Mutations in a Minibinder Against an Acetobacter DUF2442 Protein

The starting design is a helical minibinder of 94 residues that rests its second and third helices against a DUF2442 domain-containing protein from Acetobacter. The target sequence may represent just one domain of that protein. All structures here are predicted, and every change in binding is a computational model's judgment of them, not a measurement.

Target sequence: MANDMNYQTAREADTLHRATVPHAVSARLIRARRALHVTLSNGVEMSVPVDLLQDLHGASLNDLAKIEITPLGNGLHWPRLDADVLVEGLIAEISQKGCTSG

Starting design: EDLIDELEGLVKNFKKFDEGGRSIFIQVYSFFFSFENGEPDEEDIKDYKFLIRYVRKQARKIKNPEEKNFLEQLLKFLREFLEEFEKKLKELKA

Computed backbone of the complex, before any changes:
Amino acid sequence: MANDMNYQTAREADTLHRATVPHAVSARLIRARRALHVTLSNGVEMSVPVDLLQDLHGASLNDLAKIEITPLGNGLHWPRLDADVLVEGLIAEISQKGCTSG
Amino acid sequence: EDLIDELEGLVKNFKKFDEGGRSIFIQVYSFFFSFENGEPDEEDIKDYKFLIRYVRKQARKIKNPEEKNFLEQLLKFLREFLEEFEKKLKELKA
């Protein structure tokens, strides 16, 4: 009973992750503000100034405008920049900086 | 099953990482669970290759040599698993 919980726990952790941790359903560049706009699966919308993201800092608007979302929605890729952002990491980073280094 | 046990051993060494590192482990767990319980497809490979690139980039940023070495070991493991992943996909297409 208890010793078989590792497999069940791993399966439950994966299911809980997909159910409770949102993934990206859309991502686009807001050119006028130089900001990344991401819509999450739970309806939350985020707007992140691109220059706060180290891998995107200083990039041209045309290079920033081409954004690919991974099929499962866990990652964002900029093919013209070869830049990658993990959506879950983006959410965590915004929460930390919004609280002024908490 | 054996892959999950191997991953749990690796996770014990990652407890020192911040939330970004824990997110990496959650993604790896999800991937191995899907591989063991399903038929992998091209979409799984794309997300897996993204994860490999992301881990490599994080390893370049880390200055602590113990953490850097551990991420490089994880990267080696992920690349070896990718070879098995692609082989299984080729067999399913045949």
């Amino acid at each position: 009973m208890a010793n078989d919980m590792n497999y069940q726990t791993a399966r439950e952790a994966d299911t809980l992750h997909r159910a409770t941790v949102p993934h990206a359903v859309s991502a686009r560049l807001i050119r006028a503000r130089r900001a990344l706009h991401v819509t999450l699966s739970n309806g939350v919308e985020m707007s992140v100034p691109v220059d706060l993201l180290q891998d995107l800092h200083g990039a041209s608007l045309n290079d920033l405008a081409k954004i690919e979302i991974t099929p499962l929605g866990n990652g964002l890729h900029w093919p013209r920049l070869d830049a990658d952002v993990l959506v879950e990491g983006l959410i965590a980073e915004i929460s930390q900086k919004g609280c002024t280094s908490g | 099953e054996d892959l999950i046990d191997e991953l749990e051993g690796l996770v014990k060494n990652f407890k020192k990482f911040d939330e970004g590192g824990r997110s990496i482990f959650i993604q790896v767990y999800s991937f191995f669970f899907s591989f063991e319980n399903g038929e992998p497809d091209e979409e799984d490979i794309k997300d897996y290759k993204f994860l490999i690139r992301y881990v490599r980039k994080q390893a370049r940023k880390i200055k602590n040599p113990e953490e850097k070495n551990f991420l490089e070991q994880l990267l080696k493991f992920l690349r070896e698993f990718l070879e098995e992943f692609e082989k299984k996909l080729k067999e399913l297409k045949a």

On binder helix 2, Ser23, Gln27 and Ser30 form hydrogen bonds with target Glu88, Asn74 and Asp14, respectively, while Ile26, Tyr29 and Phe33 lie against the target's N-terminal region. On helix 3, Glu43, Lys46 and Asp47 meet the target loop from Thr70 to Leu72. Farther along, binder Phe50, Arg53 and Tyr54 cover the strands carrying target His77, Asp84 and Leu86, and binder Lys61 pairs with target Asp55. Each variant is made from the best design so far, called the parent.

Q: What does G20K/Y29R, a pair of mutations in helix 2, do to the starting design?

A: Predicted affinity increases, and the variant becomes the parent. Binder Gly20 has no stable contact, whereas Lys20 reaches target Gln54 with a hydrogen bond. Binder Tyr29 rests against target Ala10, while Arg29 only grazes Ala10 and Asp14. The pose also shifts, and binder Asp47 gains a hydrogen bond to the backbone of target Asn74. Either mutation, or the shift that accompanies them, could account for the gain.

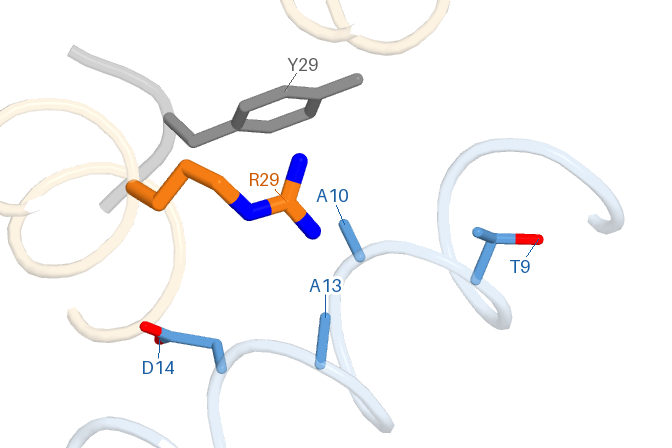
Y29R near target Ala10, Ala13 and Asp14, with the old side chain in gray, the new one in orange and target residues in blue. Each close-up shows one of several predicted models, with close polar atoms joined by dashes; the text goes by what most predictions agree on, which may be fewer bonds.

Q: How does S23A/I26Y/S34D, also in helix 2, compare with this parent?

A: It increases predicted affinity, so all three mutations are carried forward. Binder Ala23 stays against target Glu88, as the serine does. Tyr26 gives up the isoleucine's packing with target His17 and Glu88 for light contact with Asp14 and His17. Asp34 replaces an unengaged serine and forms a salt bridge with target Arg18. That charge pair is a plausible source of the gain, although this variant does not isolate it.

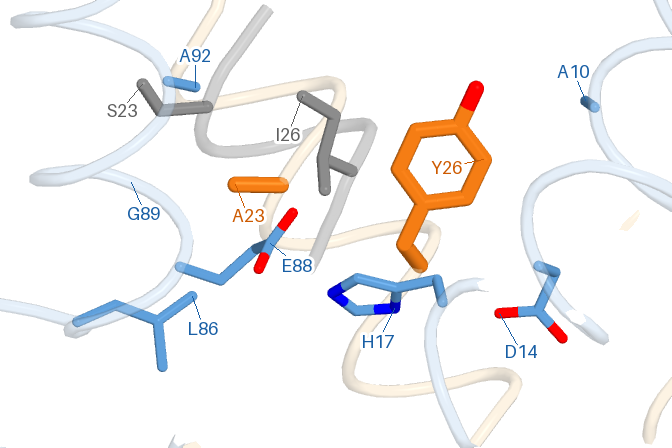
S23A and I26Y, with target Asp14, His17 and Glu88 among the surrounding residues.

Q: What happens with Y26N/Q27F, at neighboring positions in helix 2?

A: Predicted affinity decreases, and the parent stays. Binder Asn26 brushes target Glu88 in place of Asp14 and His17, and Phe27 lies against the same target residues as the glutamine, Asn74 and Leu86. The ring thus finds no new partner and removes an amide that may better suit the polar Asn74, though either mutation could be responsible.

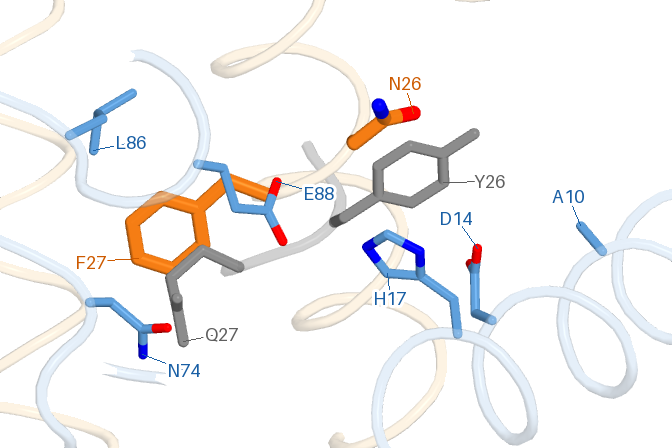
Y26N and Q27F, shown with target His17, Asn74, Leu86 and Glu88.

Q: How does E43D/D47E/E84Y, spanning helices 3 and 4, fare?

A: The variant is set aside because predicted affinity decreases. Binder Asp43 still meets target Pro71, and binder position 84 has no lasting contact in either form. Glu47 keeps the aspartate's hydrogen bonds to the target loop, but binder Phe50 loses contact with target Leu86. The longer side chain at 47 might nudge helix 3 out of place, although the mutations cannot be separated here.

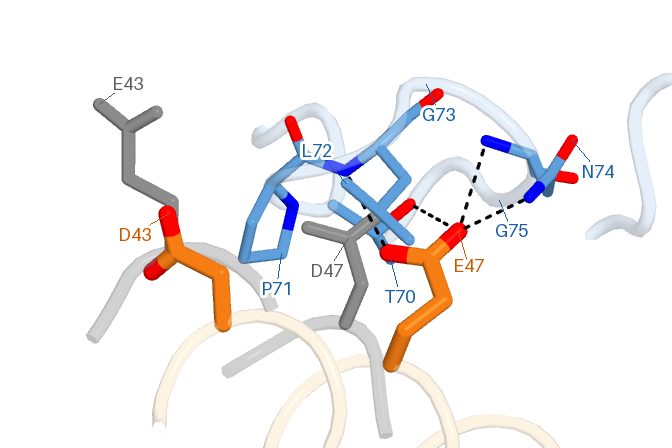
E43D and D47E beside the target stretch from Thr70 to Gly75.

Q: F50Y adds a hydroxyl to a ring in helix 3. What follows?

A: Predicted affinity decreases sharply, and Phe50 is retained. In the parent, this ring sits among target Thr70, Gly75, Asp84, Val85 and Leu86. The tyrosine variant cannot be placed reliably on the target, so its contacts are unknown. A likely explanation is that the site has no room for the hydroxyl, or buries it without a hydrogen-bonding partner.

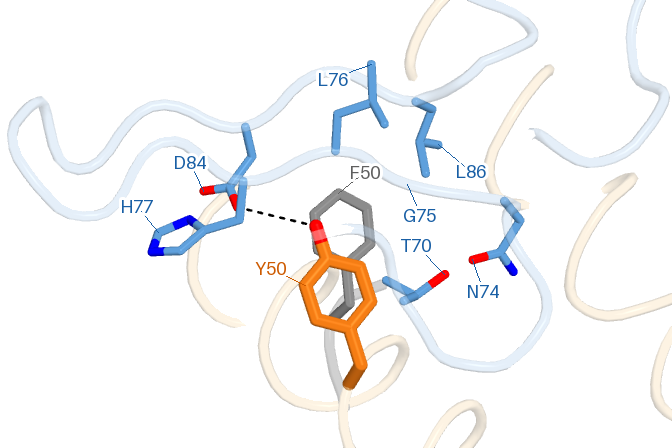
F50Y among target residues including Thr70, Gly75, Asp84 and Leu86.

Q: What is the effect of E19V in helix 2?

A: Predicted affinity increases, and Val19 joins the parent. Binder Glu19 contacts target Ala92, while valine fits against Ala92, Glu93 and Gln96 along the same target helix. The gain probably reflects this broader packing, perhaps helped by the removal of a negative charge near Glu93.

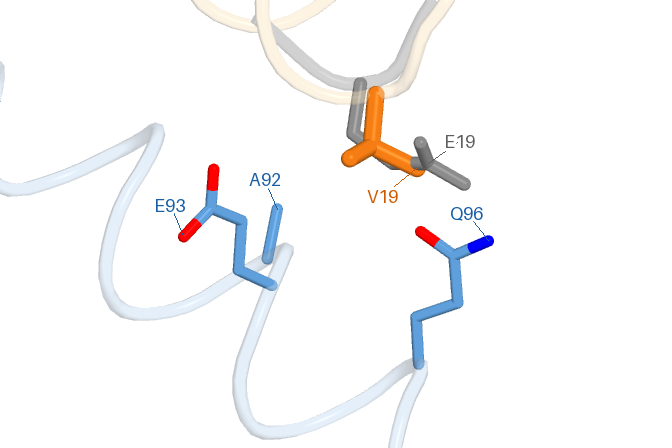
E19V next to target Ala92, Glu93 and Gln96.

Q: What comes of E43S/F50V/R53I, all in helix 3?

A: There is a large decrease in predicted affinity, and none of the mutations is kept. No dependable bound arrangement emerges. The variant removes binder Glu43 from beside target Pro71, the Phe50 ring from its site, and the Arg53 side chain that hydrogen-bonds to target His77 and pairs with Asp84. Valine presumably fills less space than the ring, and isoleucine cannot make those polar bonds, but their shares of the loss are unknown.

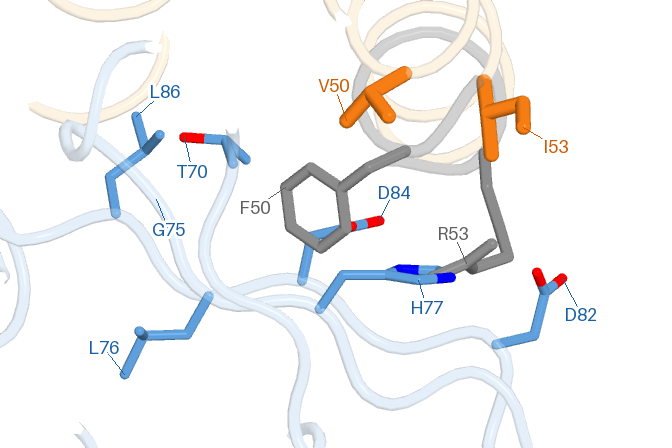
F50V and R53I, with target Thr70, His77, Asp84 and Leu86.

Q: How does the design respond to E8M in helix 1?

A: Its predicted affinity decreases, so Glu8 stays. Neither side chain makes steady contact with the target. Elsewhere, binder Lys20 loses the salt bridge it now has with target Glu93, while binder Phe50 and Leu51 gain contacts with target Leu76 and Leu86. The effect appears indirect, and contacts at the mutated site do not explain it.

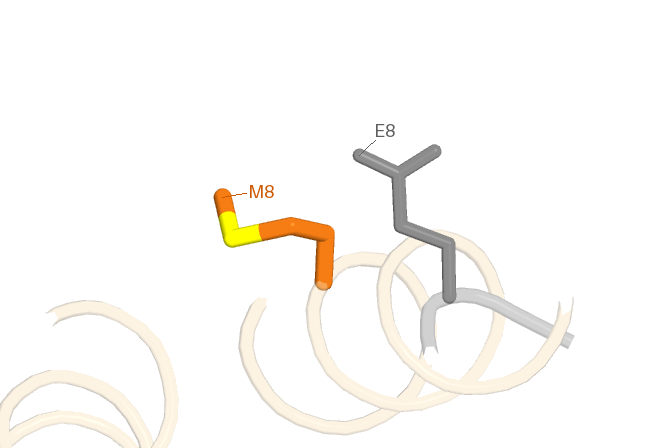
E8M, with the old binder laid onto the new pose and no target residue close enough to draw.

Q: What does A23H/K61L, in helices 2 and 3, do?

A: It greatly decreases predicted affinity and is dropped. Binder His23 keeps the alanine's contact with target Glu88 and adds Ala92. Leu61 only skims target Asp55, with which the lysine forms a salt bridge, and binder Asp47 loses its bond to the backbone of target Asn74. The lost charge pair, crowding by histidine, or both could be the cause.

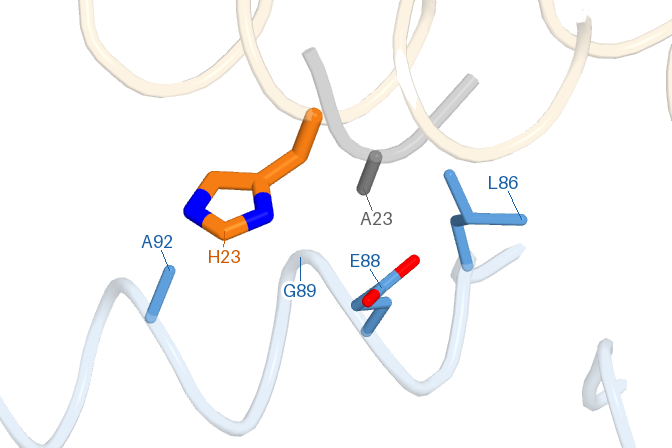
A23H alongside target Leu86, Glu88, Gly89 and Ala92.

Q: Where does R29H, in helix 2, leave the design?

A: Predicted affinity decreases steeply, and the parent keeps Arg29. In this parent, the arginine forms a salt bridge with target Asp14, whereas histidine makes no lasting contact. Histidine is shorter and mostly uncharged at neutral pH, which suggests that this position benefits from reach and positive charge.

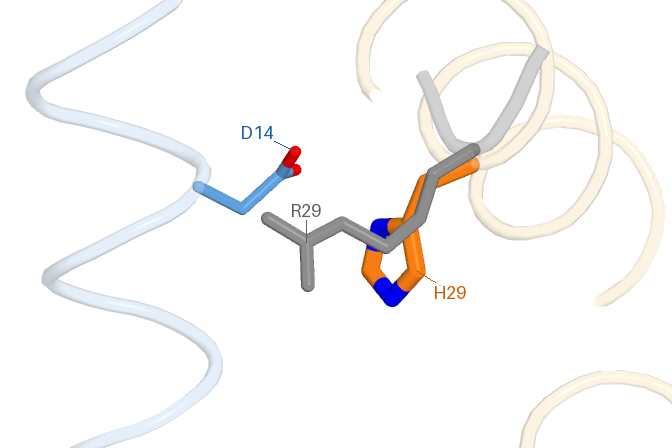
R29H and target Asp14.

Q: What is the result of Y54E in helix 3?

A: The result is a large decrease in predicted affinity, so Tyr54 remains. Its ring covers target Asp84, Val85 and Leu86, and with glutamate the model finds no convincing placement for the binder. The mutation probably costs a broad packing surface while bringing a negative charge close to Asp84.

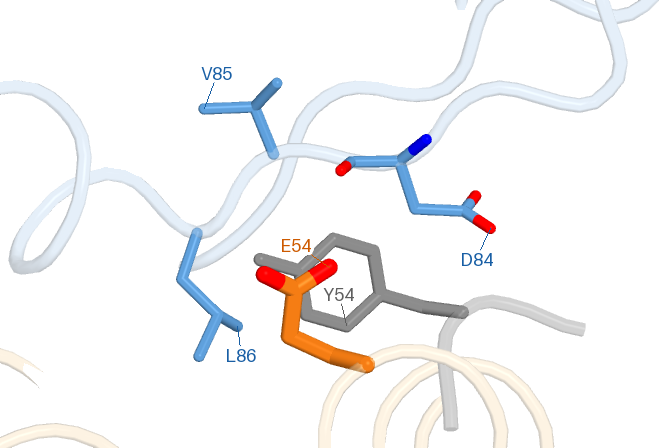
Y54E by target Asp84, Val85 and Leu86.

Q: D44R reverses a charge in helix 3. How does it compare with the parent?

A: Predicted affinity decreases, and the mutation is not kept. Binder Asp44 has only glancing contact with target Leu72, while arginine packs against it. The added contact does not explain the loss, and it shows that touching more of the target need not improve a prediction.

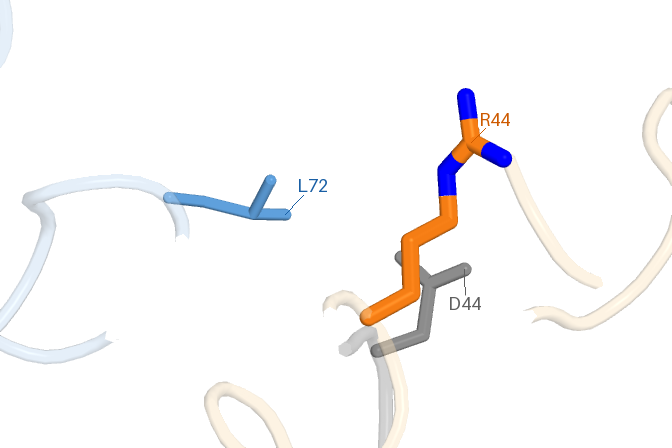
D44R beside target Leu72.

Q: What happens when D47F places an aromatic ring in helix 3?

A: Predicted affinity decreases markedly, leaving Asp47 in place. The aspartate hydrogen-bonds to target Thr70 and Asn74 and to the backbone of Leu72 and Asn74. Phenylalanine lies against target Asn74 and Leu86, but its ring can make none of those bonds. Binder Gln27 gains hydrogen bonds with target Asn74 and Glu88, yet these apparently cannot replace a carboxylate anchored in the loop.

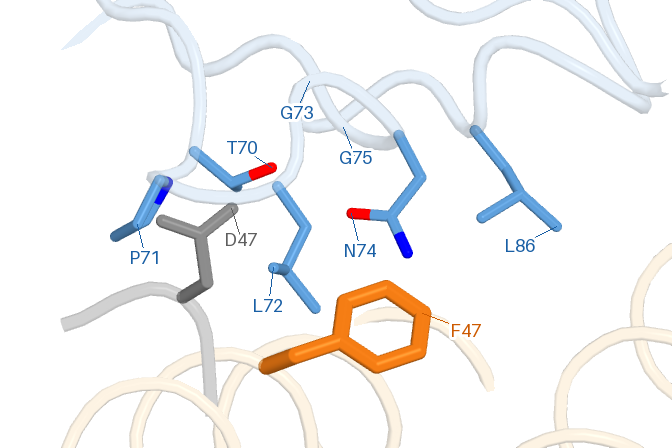
D47F with target Thr70 through Gly75 and Leu86.

Q: How does N37E/D44N, in helices 2 and 3, turn out?

A: This pair decreases predicted affinity, and the parent is unchanged. Binder Glu37 gains a salt bridge with target Arg11 where the asparagine has no steady partner, and Asn44 grazes target Leu72 just as the aspartate does. These contacts offer no clear reason for the loss. Both variants at position 44 remove its negative charge, which may matter, but N37E could also contribute.

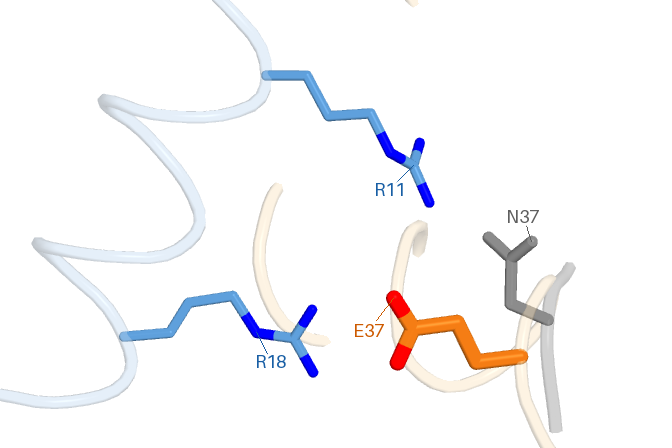
N37E near target Arg11 and Arg18.

Q: What does the charge reversal K20E do in helix 2?

A: Predicted affinity decreases by a wide margin, so Lys20 stays. The lysine lies against target Glu93 and forms a salt bridge with it, whereas glutamate has no stable contact. This target helix carries both Glu88 and Glu93, so it probably attracts a positive side chain and repels a negative one.

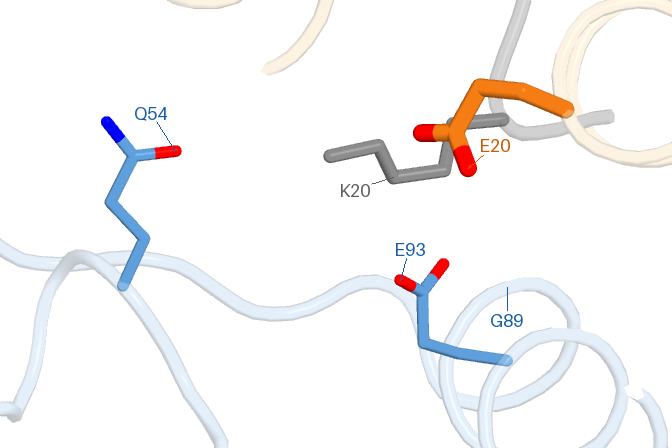
K20E with target Gln54, Gly89 and Glu93.

Q: What is the effect of E43D, in helix 3, on its own?

A: Predicted affinity increases, and the variant becomes the parent. Binder Glu43 contacts target Pro71, while Asp43 meets both Pro71 and Leu72. The shorter side chain seems to fit the loop better with the same charge. This suggests that the earlier loss with E43D/D47E/E84Y involves the other mutations, although that variant has a different parent.

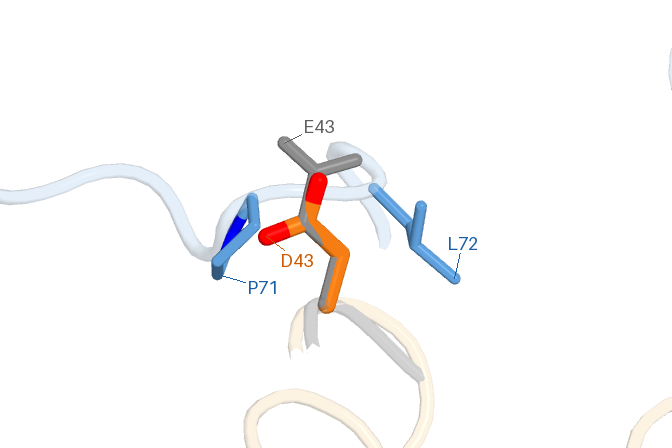
E43D beside target Pro71 and Leu72, with the old binder laid onto the new pose.

Q: How does D5K, a charge reversal in helix 1, fare?

A: Predicted affinity is essentially unchanged, and the parent keeps Asp5. Neither aspartate nor lysine holds a contact with the target, consistent with a position outside the interface.

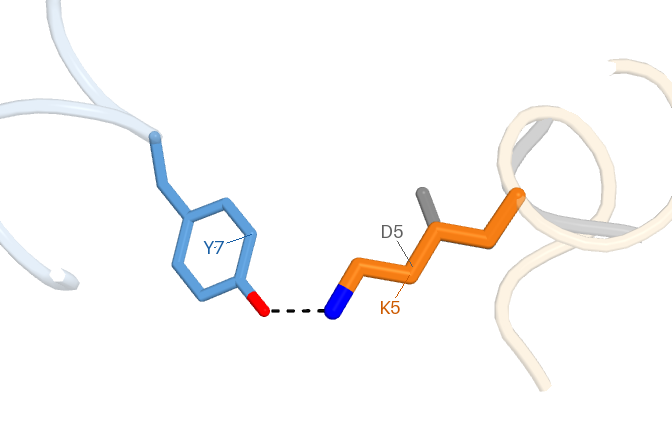
D5K and target Tyr7, with the old binder laid onto the new pose.

Q: And what of E36K, a charge reversal in helix 2?

A: Predicted affinity decreases strongly, and Glu36 is retained. Neither side chain engages the target steadily, so direct contacts do not explain the result. Longer-range repulsion from target arginines such as Arg11 and Arg18 is conceivable, but remains a guess.

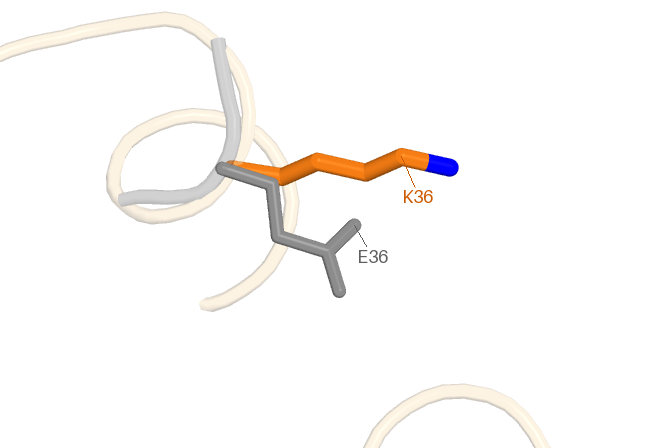
E36K, with no target residue near enough to be drawn.

The best design overall is G20K/Y29R/S23A/I26Y/S34D/E19V/E43D. Its predicted affinity is far higher than that of the starting design, and its interface is modelled with confidence.

Final design: EDLIDELEGLVKNFKKFDVKGRAIFYQVRSFFFDFENGEPDEDDIKDYKFLIRYVRKQARKIKNPEEKNFLEQLLKFLREFLEEFEKKLKELKA

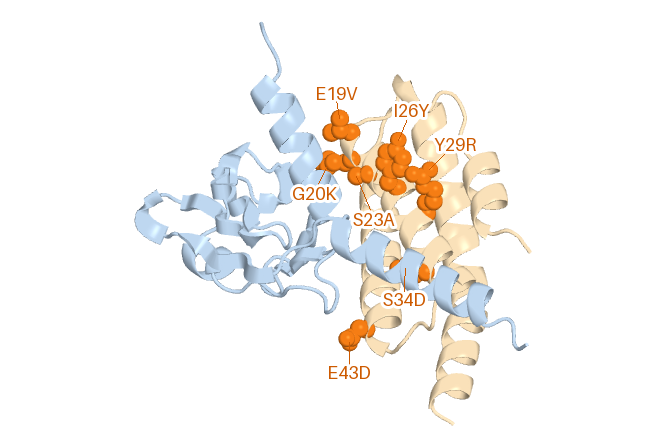
The final complex, with the target in pale blue, the binder in pale orange and side chains that differ from the start as orange spheres.

The predictions favor a binder anchored through helix 3. Short acidic side chains suit the target loop, with binder Asp47 supplying hydrogen bonds and Asp43 resting against target Pro71 and Leu72. Aromatic Phe50 and Tyr54, joined by Leu51, cover the strand surface around target Leu86. Positive side chains meet the acidic residues nearby: binder Arg53 pairs with target Asp84, Lys57 with Asp82 and Asp84, and Lys61 with Asp55.

On helix 2, the predictions favor a compact hydrophobic residue at 19 and lysine at 20, facing target Ala92 and Glu93. Binder Ala23 against target Glu88 and Asp34 opposite target Arg18 belong to the best design, though neither is tested alone. Arg29 and Glu36 also appear worth keeping, even without steady contacts in the final complex.

The predictions argue against a hydroxyl on the ring at binder position 50, an aromatic ring at 47, negative charge at 20 or 54, histidine at 29 and positive charge at 36 or 44. They favor keeping the loop hydrogen bonds, the aromatic fit and the existing charge pairs over simply adding contacts.